# Editing a nanobody against a RidA family protein

The target is a RidA family protein: MKTIHTDKAPAAVGPYSQAKIAGGFLFASGQVPINPETATVIEGGIEAQTEQVCKNIEAVLTEAGTDFSKVVKTTCFLADINDFKAFNEVYANYFISKPARSCVAVKDLPLGVSVEVEIIAEV

The starting nanobody, numbered sequentially along its chain: EVQLLESGGGEVQPGGSLRLSCAASGFTIDDSIMSWYRQAPGKQREWVSTIHANGKTAYAESVKGRFTISRDNAKNTLYLQMSSLRAEDTAVYYCARAISSDSTRRRGARRVWGQGTLVTVKP

Predicted structure:
């Protein structure tokens, strides 16, 4: 079992990792729209936040030696279901493999963020 | 029971220097991402600087080269050394524990702030 860490995604602070590789798959923690250098939340609404989430995911995929074409599952958490269309337009530019997906609205996300995305990918 | 207490603010002439302190309790700053923010009257709180657990730092462009973030892990204290102060640096300064990408997501985690310390740069 291999632990994945990169400074190009928000740091894992606490009892978890950015991702683990086991059994030929990458299991990544959910990504939120935090700039990994400044540790600040991205302003600018659902489109800008989804873009940063995808960049954070890209960093984890790259560190693991894989890419968006190998993503098999996404789990997407929205603060507001009405953001789904705008979220999906950005999401579609990155998740070109059309992974299996769950997308739900939740009561709260940390720091008032609008989106979080968790992935599983082949490695 | 996480608490942050800022101190070291005061009045200073343009070009002067101040060192702000932030005493932390209820957690260990050496394994945390810590930040300074400031809020000028009538403005939104803005990010100033971040120090990562590995010691890497980032600065807002408006303060780069003039402000230095640091910490003393033995005293569990965060610092902001401010030099070449300008009138536009007048604000209440806050320290904060920055969130990680995933560790705070379950409950809509809230950032802990201190009470702030006022810095006034006289014209």
């Amino acid at each position: 079992m291999k632990t994945i860490h990169t400074d190009k995604a928000p740091a894992a602070v606490g009892p978890y990792s950015q991702a683990k590789i086991a059994g030929g798959f990458l299991f990544a923690s959910g990504q939120v729209p935090i700039n990994p250098e400044t540790a600040t939340v991205i302003e600018g609404g659902i489109e800008a936040q989804t873009e940063q989430v995808c960049k954070n995911i890209e960093a984890v995929l790259t560190e693991a030696g894989t890419d968006f074409s190998k993503v098999v599952k996404t789990t997407c958490f929205l603060a507001d279901i009405n953001d789904f269309k705008a979220f999906n337009e950005v999401y579609a530019n990155y998740f070109i493999s059309k992974p299996a997906r769950s997308c739900v609205a939740v009561k709260d996300l940390p720091l008032g963020v609008s989106v979080e995305v968790e992935i599983i990918a082949e490695v | 029971e996480v608490q942050l207490l800022e101190s070291g603010g005061g009045e200073v002439q343009p070009g002067g220097s101040l060192r702000l302190s932030c005493a932390a309790s209820g957690f260990t700053i050496d394994d945390s991402i810590m930040s300074w923010y400031r809020q000028a009257p009538g403005k939104q709180r803005e990010w100033v600087s971040t120090i990562h657990a590995n010691g890497k730092t980032a600065y807002a462009e408006s303060v780069k080269g003039r402000f230095t973030i640091s910490r003393d892990n033995a005293k569990n204290t965060l610092y902001l050394q401010m030099s070449s102060l300008r009138a536009e640096d007048t604000a209440v300064y806050y320290c904060a524990r920055a969130i990680s990408s995933d560790s705070t997501r379950r409950r809509g985690a809230r950032r802990v702030w201190g009470q702030g310390t006022l810095v006034t740069v006289k014209p």

All structures and outcomes here are computed predictions, not measurements.

## Ala98 to Trp

Does Ala98 to Trp make this binder stickier to the target?

Prediction: No, about equally sticky, so the starting design remains the reference. In the binder's CDR3 loop, Ala98 only grazes target Ala39. Tryptophan reaches target Val13, Ile34 and Leu111, yet these extra hydrophobic contacts bring no net gain.

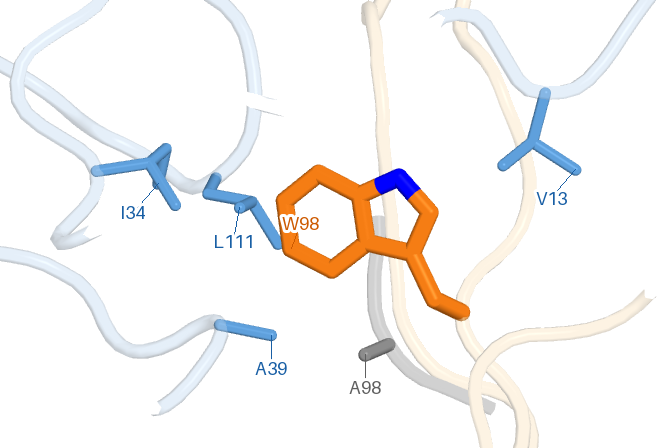
Ala98 to Trp, with the old side chain gray, the new one orange, and target Val13, Ile34, Ala39 and Leu111 blue. Each close-up shows one of several predicted models, with close polar atoms joined by dashes; the text counts only contacts that most of the models share.

## Asp102 to Glu

Good or bad for binding: Asp102 to Glu?

Prediction: Neither, and the reference stays. Asp102 in CDR3 rests against target Tyr16. The longer glutamate keeps the charge but only brushes target Tyr16 and Pro110, while binder Ser100 stops packing against target Val13. Those contacts seem dispensable here.

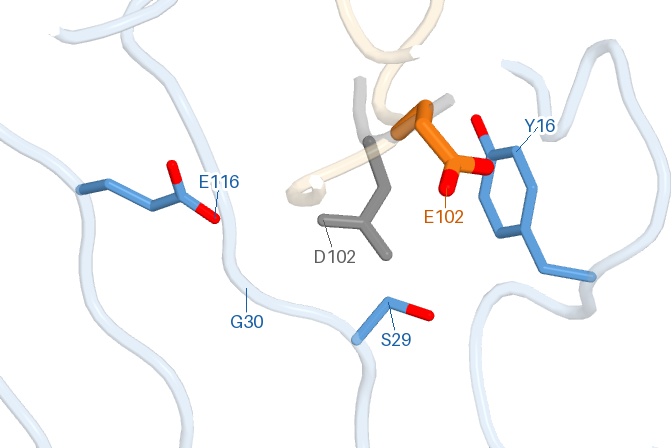
Asp102 to Glu, with target Tyr16, Ser29, Gly30 and Glu116.

## Ser35 to Tyr

Does Ser35 to Tyr reduce the binder's affinity?

Prediction: Yes, affinity seems to fall sharply. Ser35 in CDR1 lightly touches target Thr38, and the mutant cannot be placed reliably on the target. There may be no room for an aromatic ring.

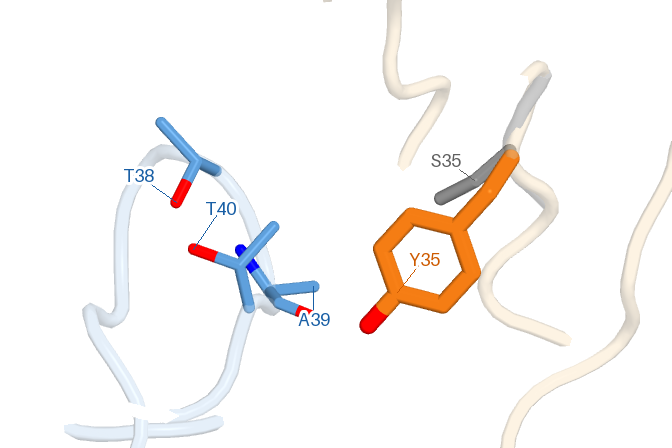
Ser35 to Tyr laid onto the reference pose, with target Thr38, Ala39 and Thr40.

## His52 to Asn and Gly108 to Val

Do His52 to Asn and Gly108 to Val leave binding better or worse?

Prediction: Far worse. In the reference, His52 in CDR2 hydrogen-bonds to the backbone of target Glu37, and Gly108 in CDR3 skims target Leu109 and Pro110. The mutant's placement is uncertain, and either edit could be responsible.

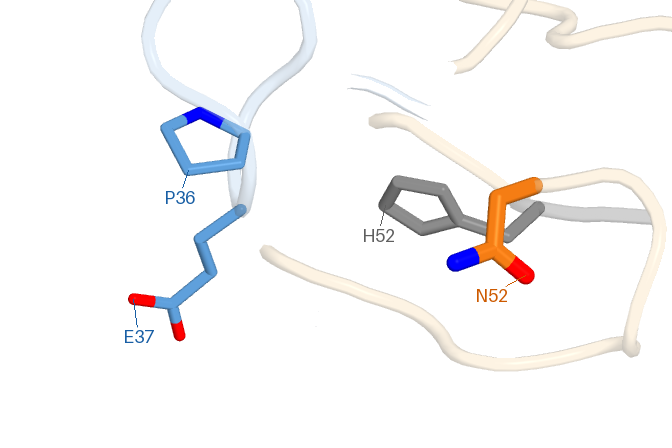
His52 to Asn laid onto the reference pose, with target Pro36 and Glu37.

## Ala98 to Leu

Does Ala98 to Leu sacrifice binding strength?

Prediction: No, strength improves, and this mutant becomes the reference. Where alanine hardly reaches target Ala39, leucine packs against target Val13 and Leu111, a plausible hydrophobic match.

The pose also shifts, which may contribute. Binder Ser100 now uses its own backbone to bond to the backbone of target Val13, binder Ala109 gains packing against target Leu111, and binder Asp102 loses its packing against target Tyr16.

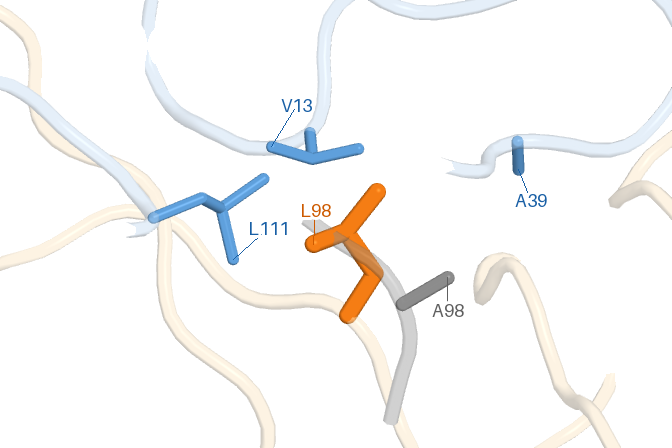
Ala98 to Leu, with target Val13, Ala39 and Leu111.

## Leu98 to Arg

Which better describes the Leu98 to Arg mutant: a stronger binder than the reference, or a weaker one?

Prediction: A much weaker one, with no dependable pose. Leucine lies against target Val13 and Leu111, nonpolar neighbors that probably cannot compensate for burying arginine's charge.

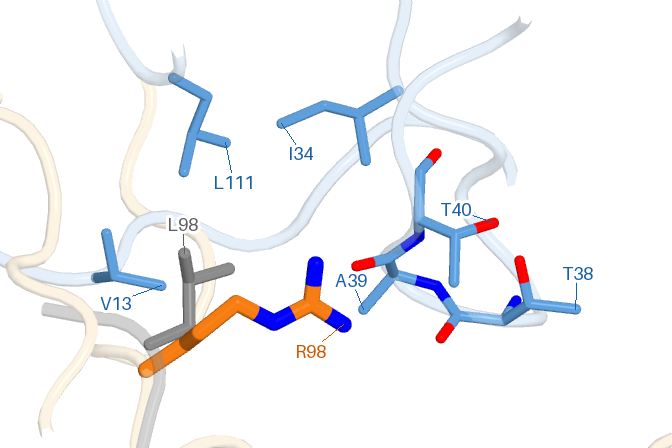
Leu98 to Arg laid onto the reference pose, with target Val13, Ile34, Ala39 and Leu111.

## Thr50 to Arg and Arg111 to Lys

Do Thr50 to Arg and Arg111 to Lys make the binder stickier?

Prediction: No, far less sticky. Thr50 in CDR2 packs against target Thr38 and hydrogen-bonds to its backbone, while Arg111 in CDR3 bonds to the backbone of target Ala39. Both bonds may be at risk, but the mutant has no trustworthy pose and the edits' effects cannot be separated.

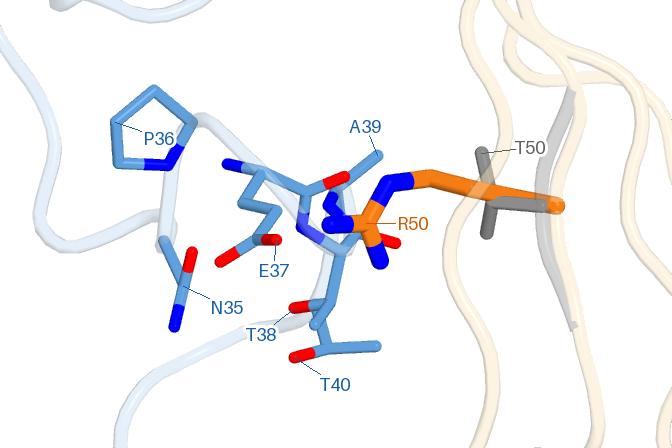
Thr50 to Arg laid onto the reference pose, with target Asn35 through Thr40.

## Arg111 to Trp

Good or bad for binding: Arg111 to Trp?

Prediction: Bad. Binder Arg111 donates a hydrogen bond to the backbone of target Ala39, whereas tryptophan merely grazes target Ala39 and Leu111. The rigid ring apparently offers little to replace that bond.

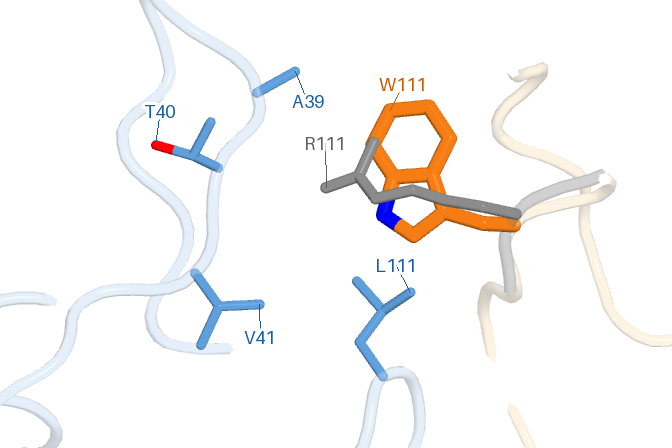
Arg111 to Trp, with target Ala39, Thr40, Val41 and Leu111.

## Ala109 to Leu

Does Ala109 to Leu reduce the binder's affinity?

Prediction: No, affinity seems to increase, and the edit joins the reference. This CDR3 position keeps its backbone hydrogen bond and packing with target Leu111, and now also meets target Pro110. The added nonpolar contact likely helps, even though binder Leu98 no longer packs against target Val13.

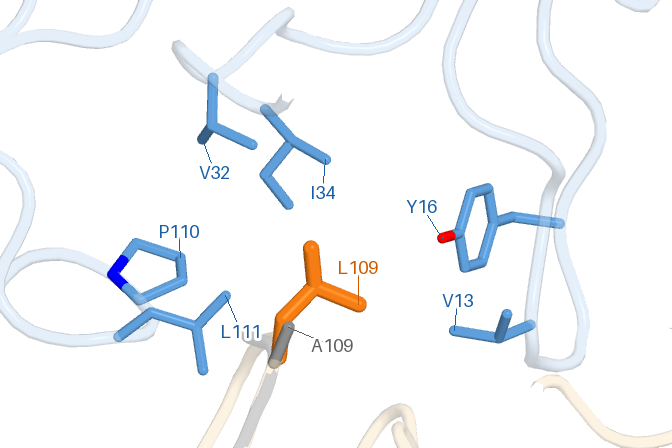
Ala109 to Leu, with target Val13, Tyr16, Pro110 and Leu111.

## Ile33 to Val and Ile99 to Thr

Do Ile33 to Val and Ile99 to Thr leave binding better or worse?

Prediction: Better, and both edits enter the reference. Binder position 33 in CDR1 rests on target Val13 before and after, while position 99 in CDR3 continues to just brush it. Both side chains shrink, but the contacts do not explain the gain, and neither edit can be credited alone.

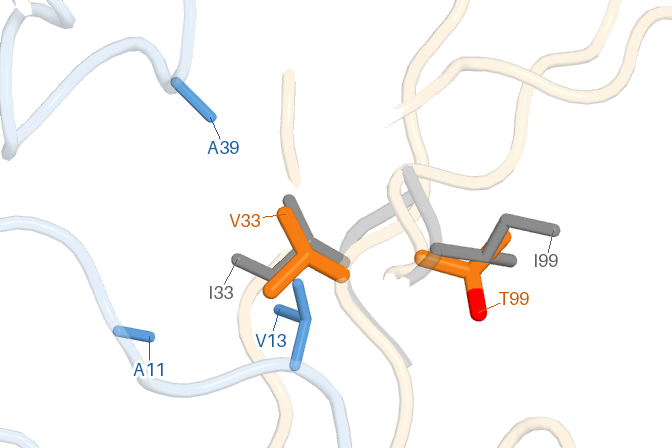
Ile33 to Val and Ile99 to Thr, with target Ala11, Val13 and Ala39.

## Arg111 to Pro

Does Arg111 to Pro sacrifice binding strength?

Prediction: Yes, a great deal. Proline packs against target Leu111 but cannot donate arginine's hydrogen bond to target Ala39, and binder Ser100 loses its packing against target Val13. The missing bond and proline's constraint on the loop may both matter.

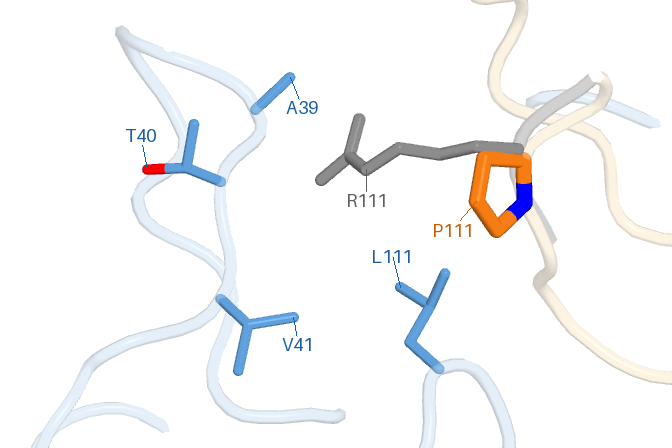
Arg111 to Pro, with target Ala39, Thr40, Val41 and Leu111.

## Val33 to His

Is the Val33 to His mutant a stronger binder than the reference, or a weaker one?

Prediction: A far weaker one. Histidine, like valine, sits against target Val13. Elsewhere, binder His52 gains packing with target Glu37, while binder Leu109 loses it with target Pro110. A larger, polar ring may suit this nonpolar spot poorly.

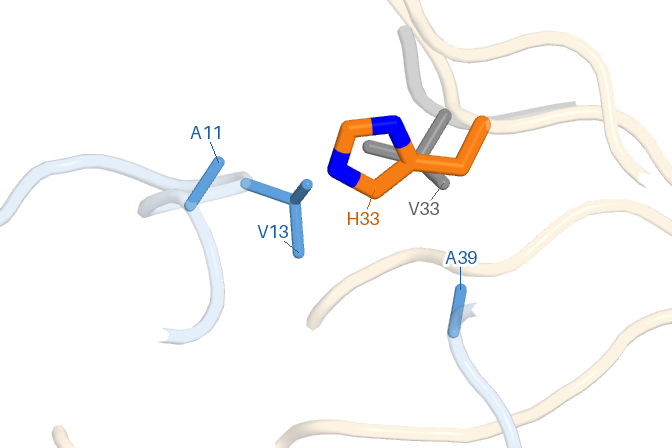
Val33 to His, with target Ala11, Val13 and Ala39.

## Leu98 to Trp

Does Leu98 to Trp make the binder stickier?

Prediction: No, much less sticky. Tryptophan keeps leucine's contact with target Leu111 and adds target Val13, Ile34 and Ala39, but binder Arg111 loses its bond to that alanine's backbone, perhaps through crowding. Tryptophan only ties with alanine in the starting design, so both results suggest that leucine is the better fit.

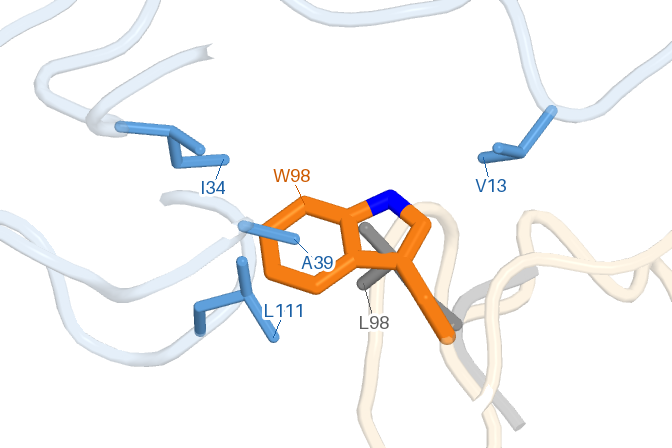
Leu98 to Trp, with target Val13, Ile34, Ala39 and Leu111.

## Thr99 to Tyr

Good or bad for binding: Thr99 to Tyr?

Prediction: Bad. Threonine and tyrosine each make only glancing contact with target Val13, so the contacts leave this loss unexplained.

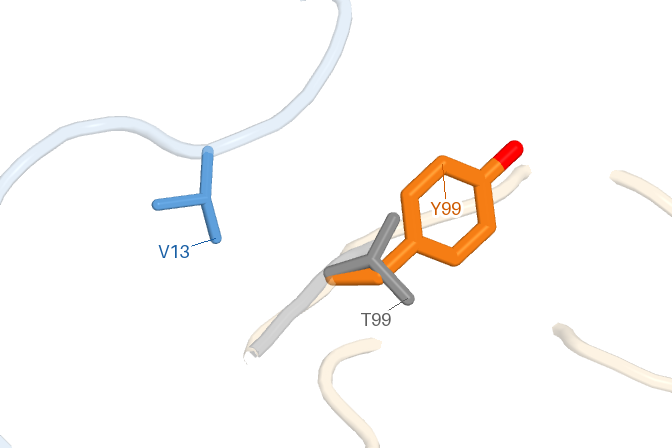
Thr99 to Tyr, with target Val13.

## Ser100 to Trp and Arg111 to Pro

Do Ser100 to Trp and Arg111 to Pro reduce the binder's affinity?

Prediction: Yes, affinity seems to drop steeply. CDR3 position 100 keeps its backbone bond to target Val13, but its packing moves from that valine to target Gly14 and Pro15. Binder Leu109 picks up contact with target Val13. Proline again trades the bond to target Ala39 for packing against target Leu111. Since proline alone is very costly, tryptophan's own effect is unclear.

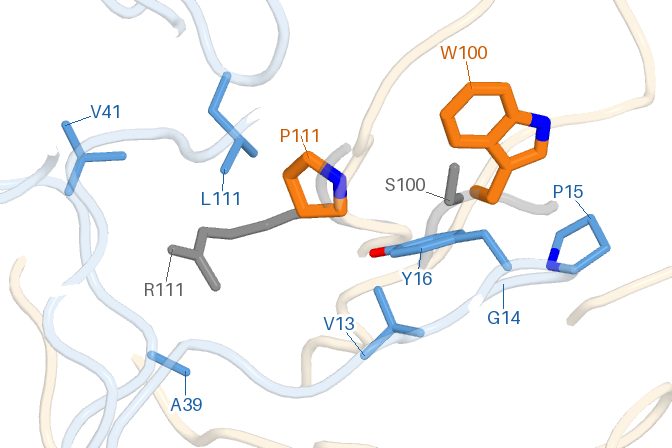
Ser100 to Trp and Arg111 to Pro, with target Val13, Gly14, Pro15, Ala39 and Leu111.

## Thr50 to His

Does Thr50 to His leave binding better or worse?

Prediction: Far worse, with no reliable placement on the target. The compact threonine both packs against target Thr38 and hydrogen-bonds to its backbone. Histidine is probably too bulky to do the same.

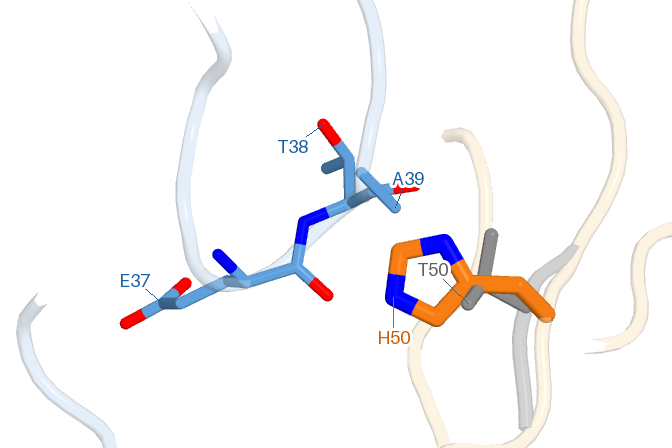
Thr50 to His laid onto the reference pose, with target Glu37, Thr38 and Ala39.

## The resulting design

The best design carries Ile33 to Val, Ala98 to Leu, Ile99 to Thr and Ala109 to Leu. Its interface is confidently modelled, and it is predicted to bind far better than the start.

Its sequence: EVQLLESGGGEVQPGGSLRLSCAASGFTIDDSVMSWYRQAPGKQREWVSTIHANGKTAYAESVKGRFTISRDNAKNTLYLQMSSLRAEDTAVYYCARLTSSDSTRRRGLRRVWGQGTLVTVKP

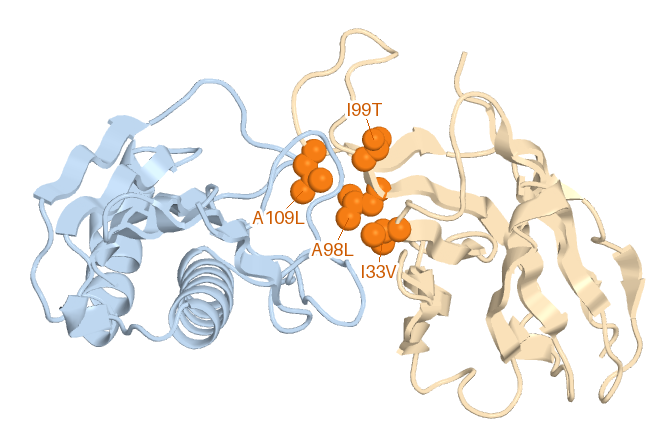
The whole final complex, with the target pale blue, the binder pale orange and the side chains that differ from the start as orange spheres.

## What this target wants from a binder

The predictions favor moderately sized aliphatic side chains against the target's nonpolar loop residues: binder Val33 on target Val13, binder Leu98 on target Leu111, and binder Leu109 on target Pro110 and Leu111.

They also favor keeping hydrogen bonds to the target's backbone, with a compact threonine at binder position 50 for target Thr38 and a long arginine at binder position 111 for target Ala39. Binder His52 and Ser100 bond to the backbone of target Glu37 and Val13 respectively, though neither is edited alone. Three untested binder residues complete the modelled interface: Trp47 against target Thr38 and Thr40, Ala58 against target Thr38, and Asn54 bonded to target Asp7.

On the binder, the predictions disfavor histidine at 33 or 50, tyrosine at 35 or 99, arginine or tryptophan in place of Leu98, and tryptophan or proline in place of Arg111. No newly introduced aromatic ring improves predicted binding. Extra packing seems to pay when it is modest in size and leaves the hydrogen bonds to the target's backbone in place.